The target was a DUF35 domain-containing protein from a bacterium; the name marks a family first catalogued as a domain of unknown function. The binder was a nanobody, a single antibody domain that meets its target mainly through three loops, CDR1, CDR2 and CDR3. Every structure and binding outcome described here came from a structure prediction model, and none was measured.

Target sequence: MAAIYKVSYVVTGEDHPGAILNVDHMPEVGEKVELGRRRFVVVEVFELVPPRGEFHFLHATLAADDE

Starting binder sequence: QVQLVESGGGLAKPGGSLRLSCVATGTSYRIILMGWYRQAPGKDRELVAEITISGTTRYADSVKGRFTISRDDAKNAVYLQMSDLKSEDTAVYYCNIKEIRIDGGIVSLYSYWGQGTRVTVSS

The predicted pose of the binder on its target:
């Protein structure tokens, strides 16, 4: 069975509701993330609690992806 | 229940200083992001400063070099040291925190706001 990553996304720089999503990969710093119509970049990742079975619980801090 | 208690606002002269404090009670979970917003009459609420759990800070351009945000995780507190105050800093300042809760394998994100503390810089 494949691992499931439950990730809390918190946006910096503005008042944004963020998101909690299940993804199939470990989030990494520099990764681009789209929430709604907005694009962000991961600037920080850490583990919230130890894994439980195939579930991993992570936090990713997002900043706006300015181009 | 999470409650935010703000203090430190008031009247200041141009060039003066104030220190805002905000203490969160009723939480036993991680506070991922703490910050200060402000709203002047007739304007939208704007971010002033924020600090992440890792200590990374962000400031509005208008306050860079004059304001410093810090947090004390032992007290669940966030502070805003305001120096070189200007009349355009006049606003109601609001504390905001974002908290992640994990309960029974359910991850939830909550945002809490303080009641606001008024800062007036009169010239």
């Amino acid at each position: 069975m494949a691992a499931i990553y439950k990730v809390s996304y918190v946006v910096t720089g503005e008042d944004h509701p963020g998101a909690i999503l299940n993804v199939d990969h470990m989030p990494e710093v520099g990764e681009k993330v789209e929430l709604g119509r907005r694009r962000f970049v991961v600037v920080e990742v850490f583990e919230l609690v130890p894994p439980r079975g195939e579930f991993h619980f992570l936090h990713a801090t997002l900043a706006a992806d300015d181009e | 229940q999470v409650q935010l208690v703000e203090s430190g606002g008031g009247l200041a002269k141009p060039g003066g200083s104030l220190r805002l404090s905000c203490v969160a009670t009723g939480t036993s979970y991680r506070i991922i992001l703490m910050g200060w917003y402000r709203q002047a009459p007739g304007k939208d609420r704007e971010l002033v400063a924020e600090i992440t759990i890792s200590g990374t800070t962000r400031y509005a351009d208008s306050v860079k070099g004059r304001f410093t945000i810090s947090r004390d995780d032992a007290k669940n507190a966030v502070y805003l040291q305001m120096s070189d105050l200007k009349s355009e800093d006049t606003a109601v300042y609001y504390c905001n925190i974002k908290e992640i809760r994990i309960d029974g394998g359910i991850v939830s994100l909550y945002s809490y706001w303080g009641q606001g503390t008024r800062v007036t810089v009169s010239s």

Residues are numbered sequentially along each chain, not by an antibody scheme.

The site on the target was a sheet edged by loops. Its strands offered a greasy surface, with V10, I20, F46, F55 and F57, interrupted by polar S8, T12 and H59 and by acidic E44. A loop from G13 to G18 carried a second acid, D15, and another loop held L48, V49 and basic R52. In the starting binder, CDR1 lay against the target's V10 and F46, CDR2 reached T12, G13 and E44, and CDR3 covered the stretch from S8 to F57, while its K98 formed a salt bridge with D15. This binder was the first baseline.

### Mutant 1: I32V, I53T

I32, in CDR1, touched the target's V10, F46 and H59; I53, in CDR2, touched F46. Bearing both substitutions, the binder was predicted to bind the target more strongly, and it became the new baseline. V32 kept F46 and H59, and T53 kept F46. Elsewhere, the backbone of S54 gained a hydrogen bond to the target's E44. The slimmer side chains may have fitted this surface better, but the two effects cannot be separated.

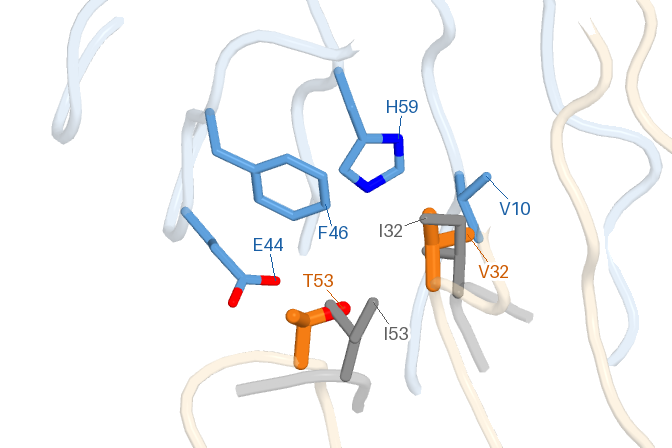
I32V and I53T beside the target's V10, E44, F46 and H59, with the old side chains gray, the new ones orange and the target's residues blue. The close-ups each come from a single predicted structure, whose polar contacts are dashed; a bond that most other predictions lack is treated as absent in the text.

### Mutant 2: R30Y, S54T, R58W

In the baseline, R30 (CDR1) lay on the target's F46, S54 (CDR2) hydrogen-bonded to E44, and R58 (CDR2) rested on G13. Relative to the baseline, the three substitutions were predicted to weaken the association with the target, so the baseline stood. T54 and W58 kept their partners, but Y30 left F46 for L48 and V49. K98 also lost its salt bridge with D15. The lost F46 contact may have contributed, though no single change can be blamed.

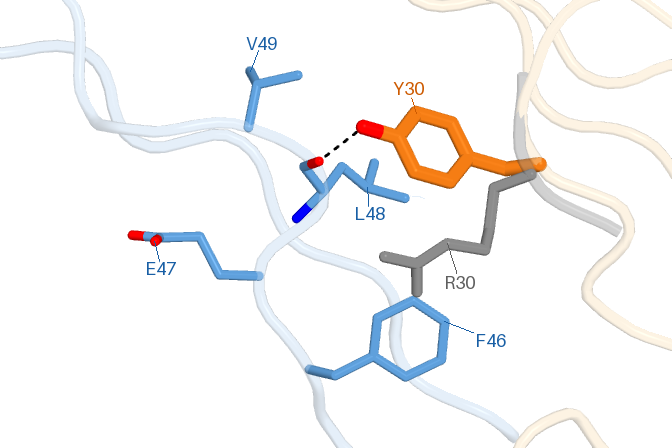
R30Y near the target's F46, E47, L48 and V49.

### Mutant 3: T53V, R58L

Both positions lie in CDR2, where T53 met the target's F46 and R58 met G13. The binder carrying T53V and R58L was predicted to match the baseline, which was retained. V53 stayed on F46, while L58 moved from G13 to T12. The even result suggests that neither the hydroxyl of T53 nor the charge of R58 was essential, unless two opposite effects cancelled.

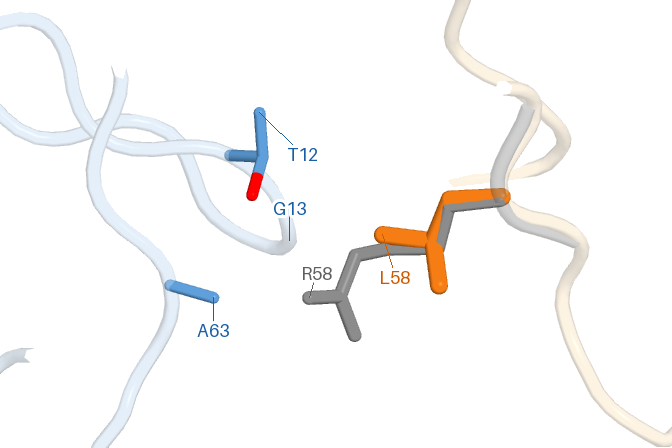
R58L near the target's T12, G13 and A63.

### Mutant 4: V32R, E50L, I102Y

V32 sat against the target's F46 and H59. E50, in CDR2, touched T12 and hydrogen-bonded to the backbone of G13, and I102, in CDR3, lay among L48, V49 and F57. With these substitutions introduced, the predicted affinity fell sharply, and the baseline was unchanged. The model could no longer settle on a bound arrangement, so there were no new contacts to read. A likely contributor was the bulky charge of R32 replacing a small greasy side chain, but the three changes came together.

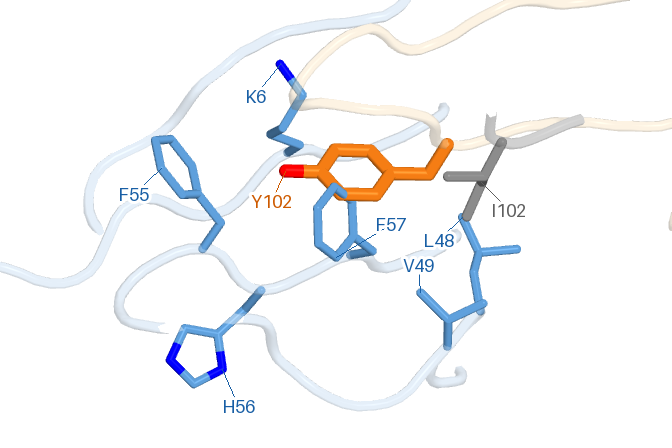
I102Y laid onto the earlier design's pose, near the target's K6, L48, V49, F55, H56 and F57.

### Mutant 5: S54N, K98N

S54 made hydrogen bonds to the target's E44 through both side chain and backbone. K98, in CDR3, formed a salt bridge with D15 and touched V10. Binding under S54N and K98N was predicted to be severely impaired, and the baseline was kept. N54 held one hydrogen bond to E44, and N98 still touched V10 but had no link to D15. Y37, in the framework, lost D15 as well. Asparagine is uncharged and cannot form a salt bridge, which probably accounts for part of the loss.

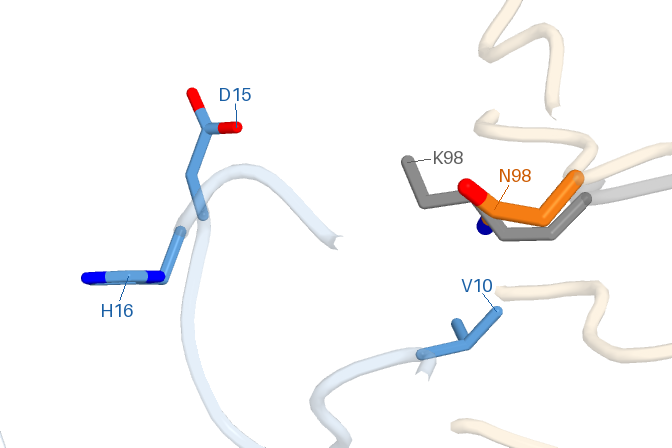
K98N near the target's V10, D15 and H16.

### Mutant 6: T53M, I100G

T53 touched the target's F46, and I100, in CDR3, lay on S8 and L48. Carrying T53M and I100G, the binder was expected to attach to the target far less firmly, and the baseline did not move. M53 reached H59 as well as F46, but G100 lost S8 and kept only a marginal contact with L48. Glycine has no side chain to fill the space that isoleucine had occupied, which is the likelier source of the damage, though M53 cannot be excluded.

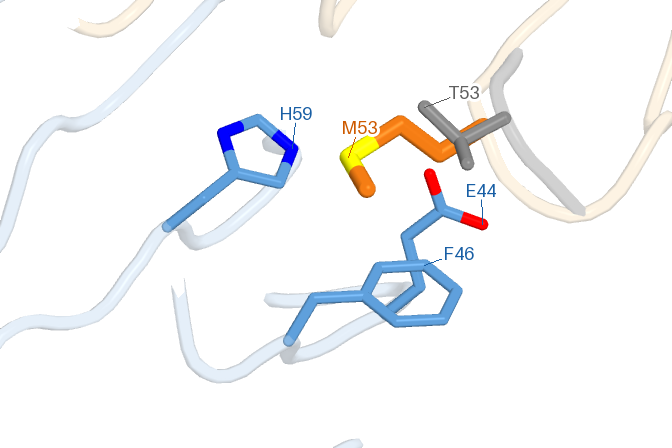
T53M near the target's E44, F46 and H59.

### Mutant 7: I102L, V107I

Both residues belong to CDR3. I102 lay against the target's L48, V49 and F57, and V107 against K6, I20 and F57. Bearing I102L and V107I, the binder was predicted to bind with unchanged strength, and the baseline stayed. L102 gave up L48, whereas I107 gained it. All four side chains are aliphatic, so the greasy character of this patch was preserved.

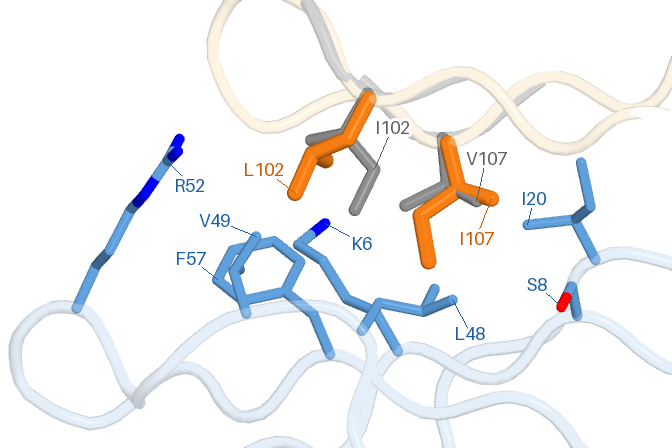
V107I and I102L near the target's K6, S8, I20, L48, V49, R52 and F57.

### Mutant 8: T53A, I100T

T53 again faced the target's F46, and I100 faced S8 and L48. Relative to the baseline, T53A and I100T were predicted to strengthen the association with the target, and this mutant became the new baseline. A53 still touched F46. T100 kept L48 and formed a hydrogen bond to S8, a polar partner that isoleucine could not have engaged in that way. This may explain the gain, although A53 arrived at the same time.

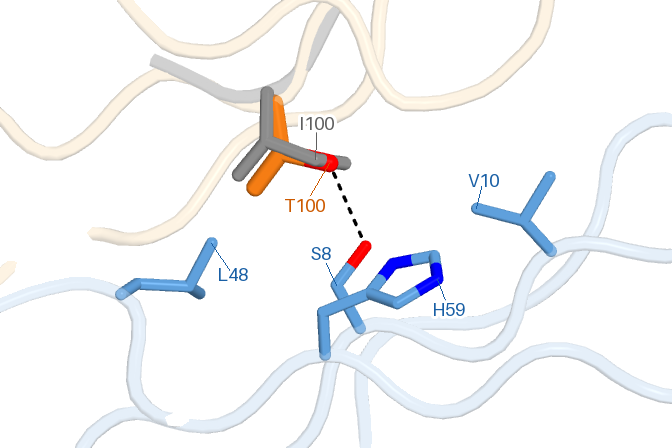
I100T near the target's S8, V10, L48 and H59.

### Mutant 9: V32I, T100I

This pair restored the starting residues at both positions. V32 touched the target's V10, F46 and H59, while T100 hydrogen-bonded to S8 and lay on L48. The binder carrying V32I and T100I was predicted to underperform the baseline, which remained in place. I32 kept all three contacts. I100 touched S8, L48 and H59 but could not replace the hydrogen bond, a plausible reason for the decline.

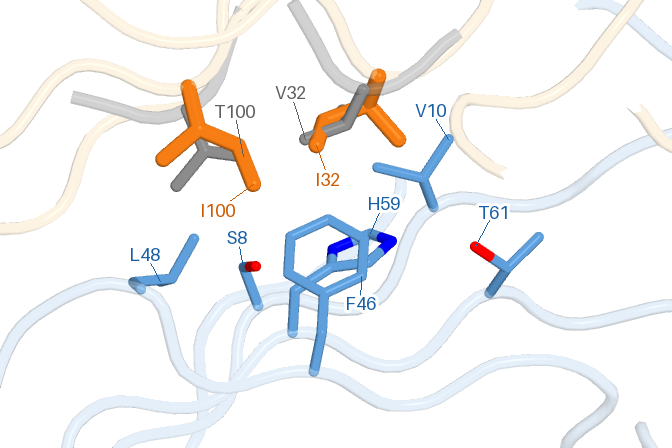
V32I and T100I near the target's S8, V10, F46, L48, H59 and T61.

### Mutant 10: G105E, V107L, L109W

All three positions lie in CDR3. G105 made only marginal contact with the target, V107 lay on K6, I20 and F57, and L109 lay on V10. With the substitutions introduced, the predicted affinity dropped steeply, and the baseline was retained. E105 met F55 and F57, L107 lost F57 while gaining V7, S8 and L48, and W109 added P17 and I20. More contact did not mean better binding. The negative charge of E105 against two phenylalanines may have been unfavorable, but the bulkier neighbors are equally open to suspicion.

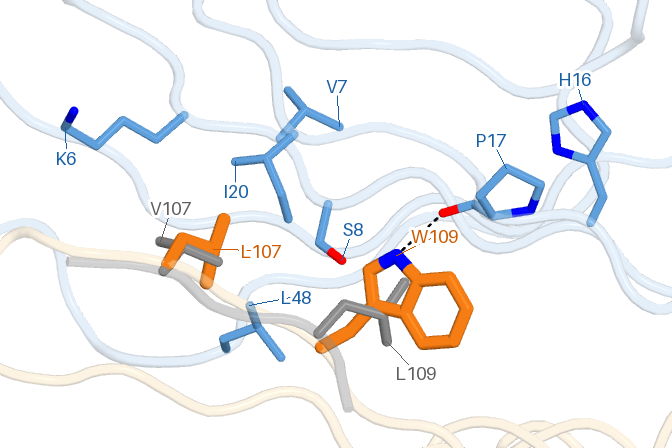
L109W and V107L near the target's K6, V7, S8, H16, P17, I20 and L48.

### Mutant 11: V32I, K98R

V32 lay on the target's V10, F46 and H59, and K98 formed its salt bridge with D15. Binding under V32I and K98R was predicted to be badly impaired, and the baseline held. I32 kept its contacts, but R98 hydrogen-bonded to the backbone of V11 and E14 instead of pairing with D15, and Y37 lost D15 too. Arginine retains the positive charge, so the larger side chain's different placement may have been the trouble.

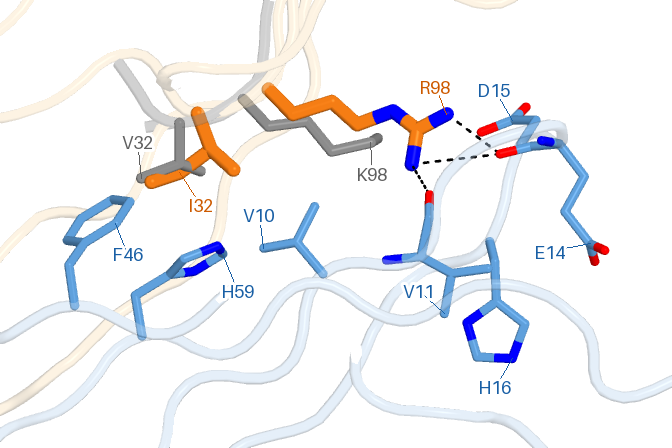
V32I and K98R near the target's V10, V11, E14, D15, H16, F46 and H59.

### Mutant 12: S54Y, R58Y, S108N

S54 was bonded to the target's E44, R58 rested on G13, and S108, in CDR3, hardly met I20. Carrying these substitutions, the binder was expected to attach much less firmly, and the baseline persisted. Y54 spread over E44 and F46 and hydrogen-bonded to the backbone of V45; Y58 stayed on G13, and N108 changed little. K98 and Y37 lost bonds at D15. The contacts do not adequately explain so large a fall.

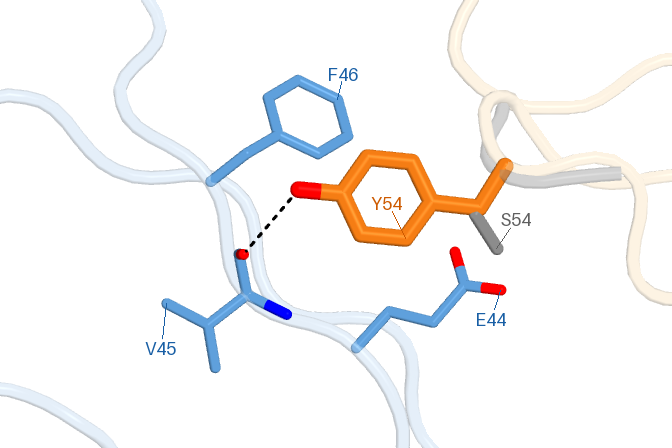
S54Y near the target's E44, V45 and F46.

### Mutant 13: R58H, G105S

R58 touched the target's G13, and G105 contributed almost nothing. Bearing R58H and G105S, the binder was predicted to bind the target less strongly, so the baseline was unaltered. H58 found no lasting partner. S105 touched F55, and its backbone hydrogen-bonded to K6. The loss of contact at position 58 may have outweighed what S105 added.

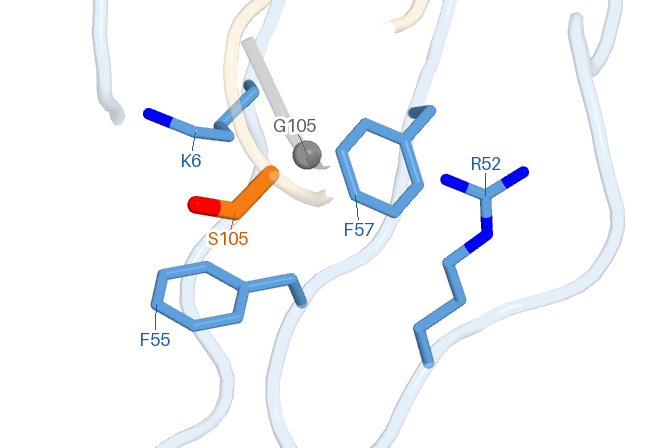
G105S near the target's K6, R52, F55 and F57.

### Mutant 14: S54R, G105Y

S54 was bonded to the target's E44, and G105 was still nearly idle. Relative to the baseline, S54R and G105Y were predicted not to alter the association with the target, and the baseline was kept. R54 lay on E44 and F46 and hydrogen-bonded to the backbone of V45. Y105 covered R52, F55 and F57, with a backbone hydrogen bond to K6. The contacts do not show why these additions brought no net gain.

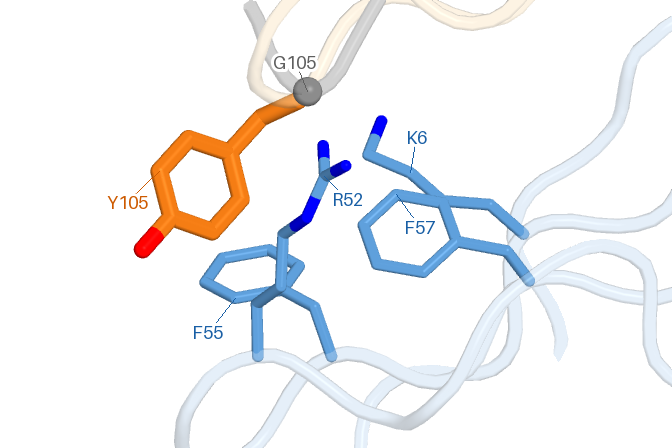
G105Y near the target's K6, R52, F55 and F57.

### Mutant 15: E50D, S54F, G105L

E50 touched the target's T12 and hydrogen-bonded to the backbone of G13, S54 was bonded to E44, and G105 had only marginal contact. The binder carrying the three substitutions was predicted to outperform the baseline and replaced it. D50 kept both partners and added a hydrogen bond to T12. F54 lay on E44 and F46, and L105 on F55. The salt bridge from K98 to D15 disappeared, yet the prediction improved. Added greasy contact with F46 and F55 is a reasonable explanation, but the credit remains shared.

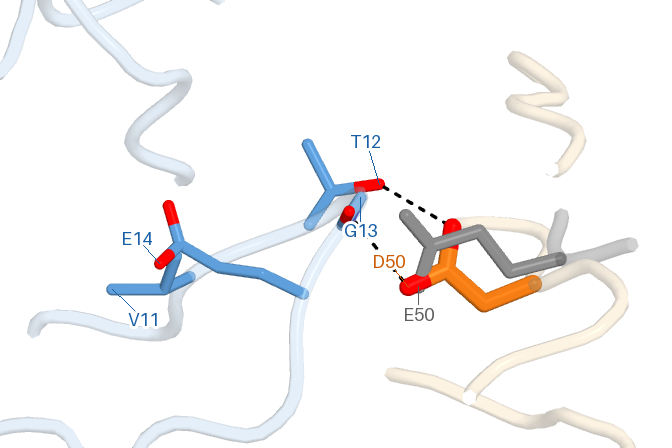
E50D near the target's V11, T12, G13 and E14.

### Mutant 16: L33V, T52H, V107L

L33, in CDR1, touched the target's V10 and T12. T52, in CDR2, touched T12 and hydrogen-bonded to E44, and V107 lay on K6, I20 and F57. With these substitutions introduced, the predicted affinity fell heavily, and the baseline stood. V33 lost T12, H52 exchanged E44 for T61, and L107 gained V7 and L48. The lost link to E44 may have mattered, but the trio leaves the cause unresolved.

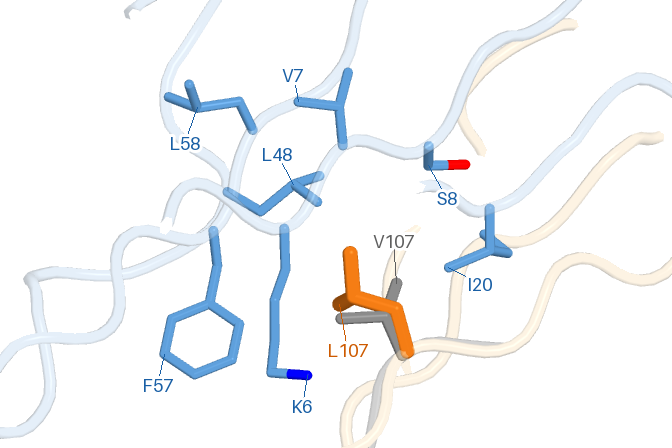
V107L near the target's K6, V7, S8, I20, L48, F57 and L58.

### Mutant 17: L33F, L105F

L33 touched the target's V10 and T12, and L105 lay on F55 with a backbone hydrogen bond to K6. Binding under L33F and L105F was predicted to be impaired, and the baseline was not replaced. F33 kept V10 but lost T12. F105 kept its contacts and added R52. The bulk of phenylalanine at position 33 may have fitted poorly.

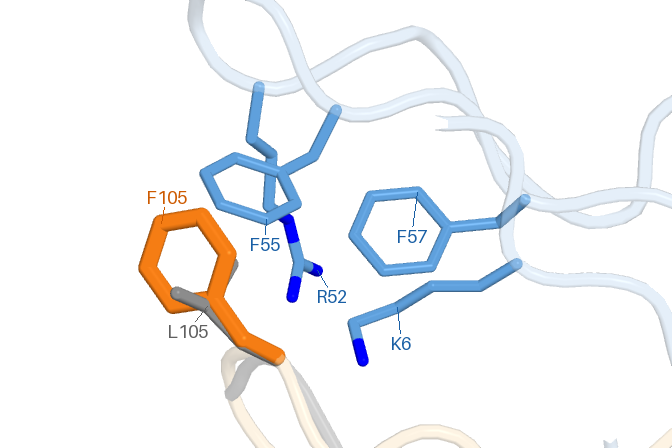
L105F, from the pair with L33F, near the target's K6, R52, F55 and F57.

### Mutant 18: R58H, L105F

R58 touched the target's T12 and G13, and L105 held F55 and K6 as before. Carrying R58H and L105F, the binder was expected to attach with equal firmness, and the baseline was retained. H58 kept G13 but not T12, and F105 again added R52. Leucine and phenylalanine are both greasy, which may be why either served against F55.

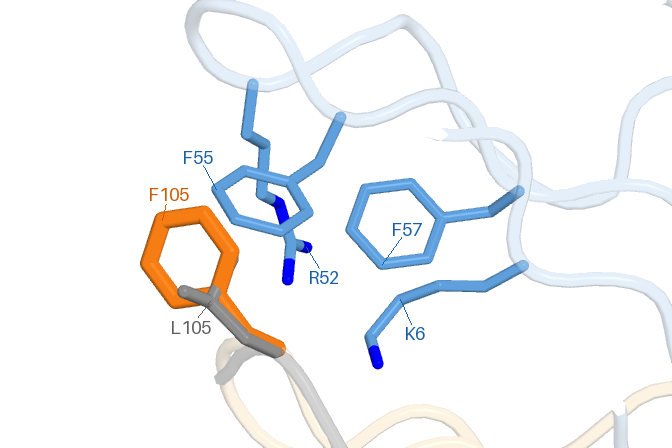
L105F, from the pair with R58H, near the target's K6, R52, F55 and F57.

### The best design and what the target favors

The best design was mutant 15, which differed from the starting binder by I32V, E50D, I53A, S54F, I100T and G105L. It was predicted to bind far more strongly than the start.

Final binder sequence: QVQLVESGGGLAKPGGSLRLSCVATGTSYRIVLMGWYRQAPGKDRELVADITAFGTTRYADSVKGRFTISRDDAKNAVYLQMSDLKSEDTAVYYCNIKETRIDGLIVSLYSYWGQGTRVTVSS

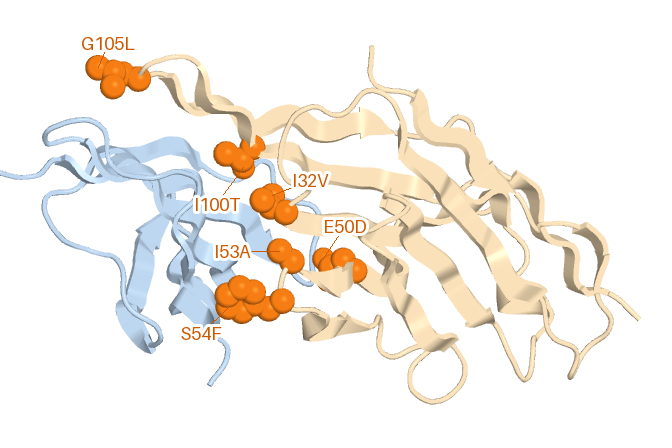
The whole final complex, with the target pale blue, the binder pale orange and the side chains that differ from the start shown as orange spheres.

The predictions favor a mostly greasy binder surface with a few well-placed polar groups. In CDR1, position 32 favors a small aliphatic residue such as valine against the target's V10 and H59; arginine there accompanied a collapse. Leucine suits position 33, since valine and phenylalanine both lost T12 in weaker mutants.

In CDR2, a short acid at position 50 serves T12 and the backbone of G13, and T52 serves E44. Position 53 accepts small residues over F46. Phenylalanine at position 54 belonged to the best design, whereas tyrosine appeared in a much weaker one, each among other changes. Position 58 tolerates variety, provided it keeps some contact.

In CDR3, threonine at position 100 matches the target's S8 and L48, and glycine is best avoided. Aliphatic residues suit positions 102 and 107, although leucine at 107 appeared only in mutants that fell far. Leucine or phenylalanine at position 105 covers F55; glutamate there is a poor prospect. Lysine is the safer choice at position 98, since asparagine and arginine both accompanied large losses, even though its salt bridge to D15 is absent from the final complex. Most of these changes were made in combination, so each preference is a guide, not an isolated effect.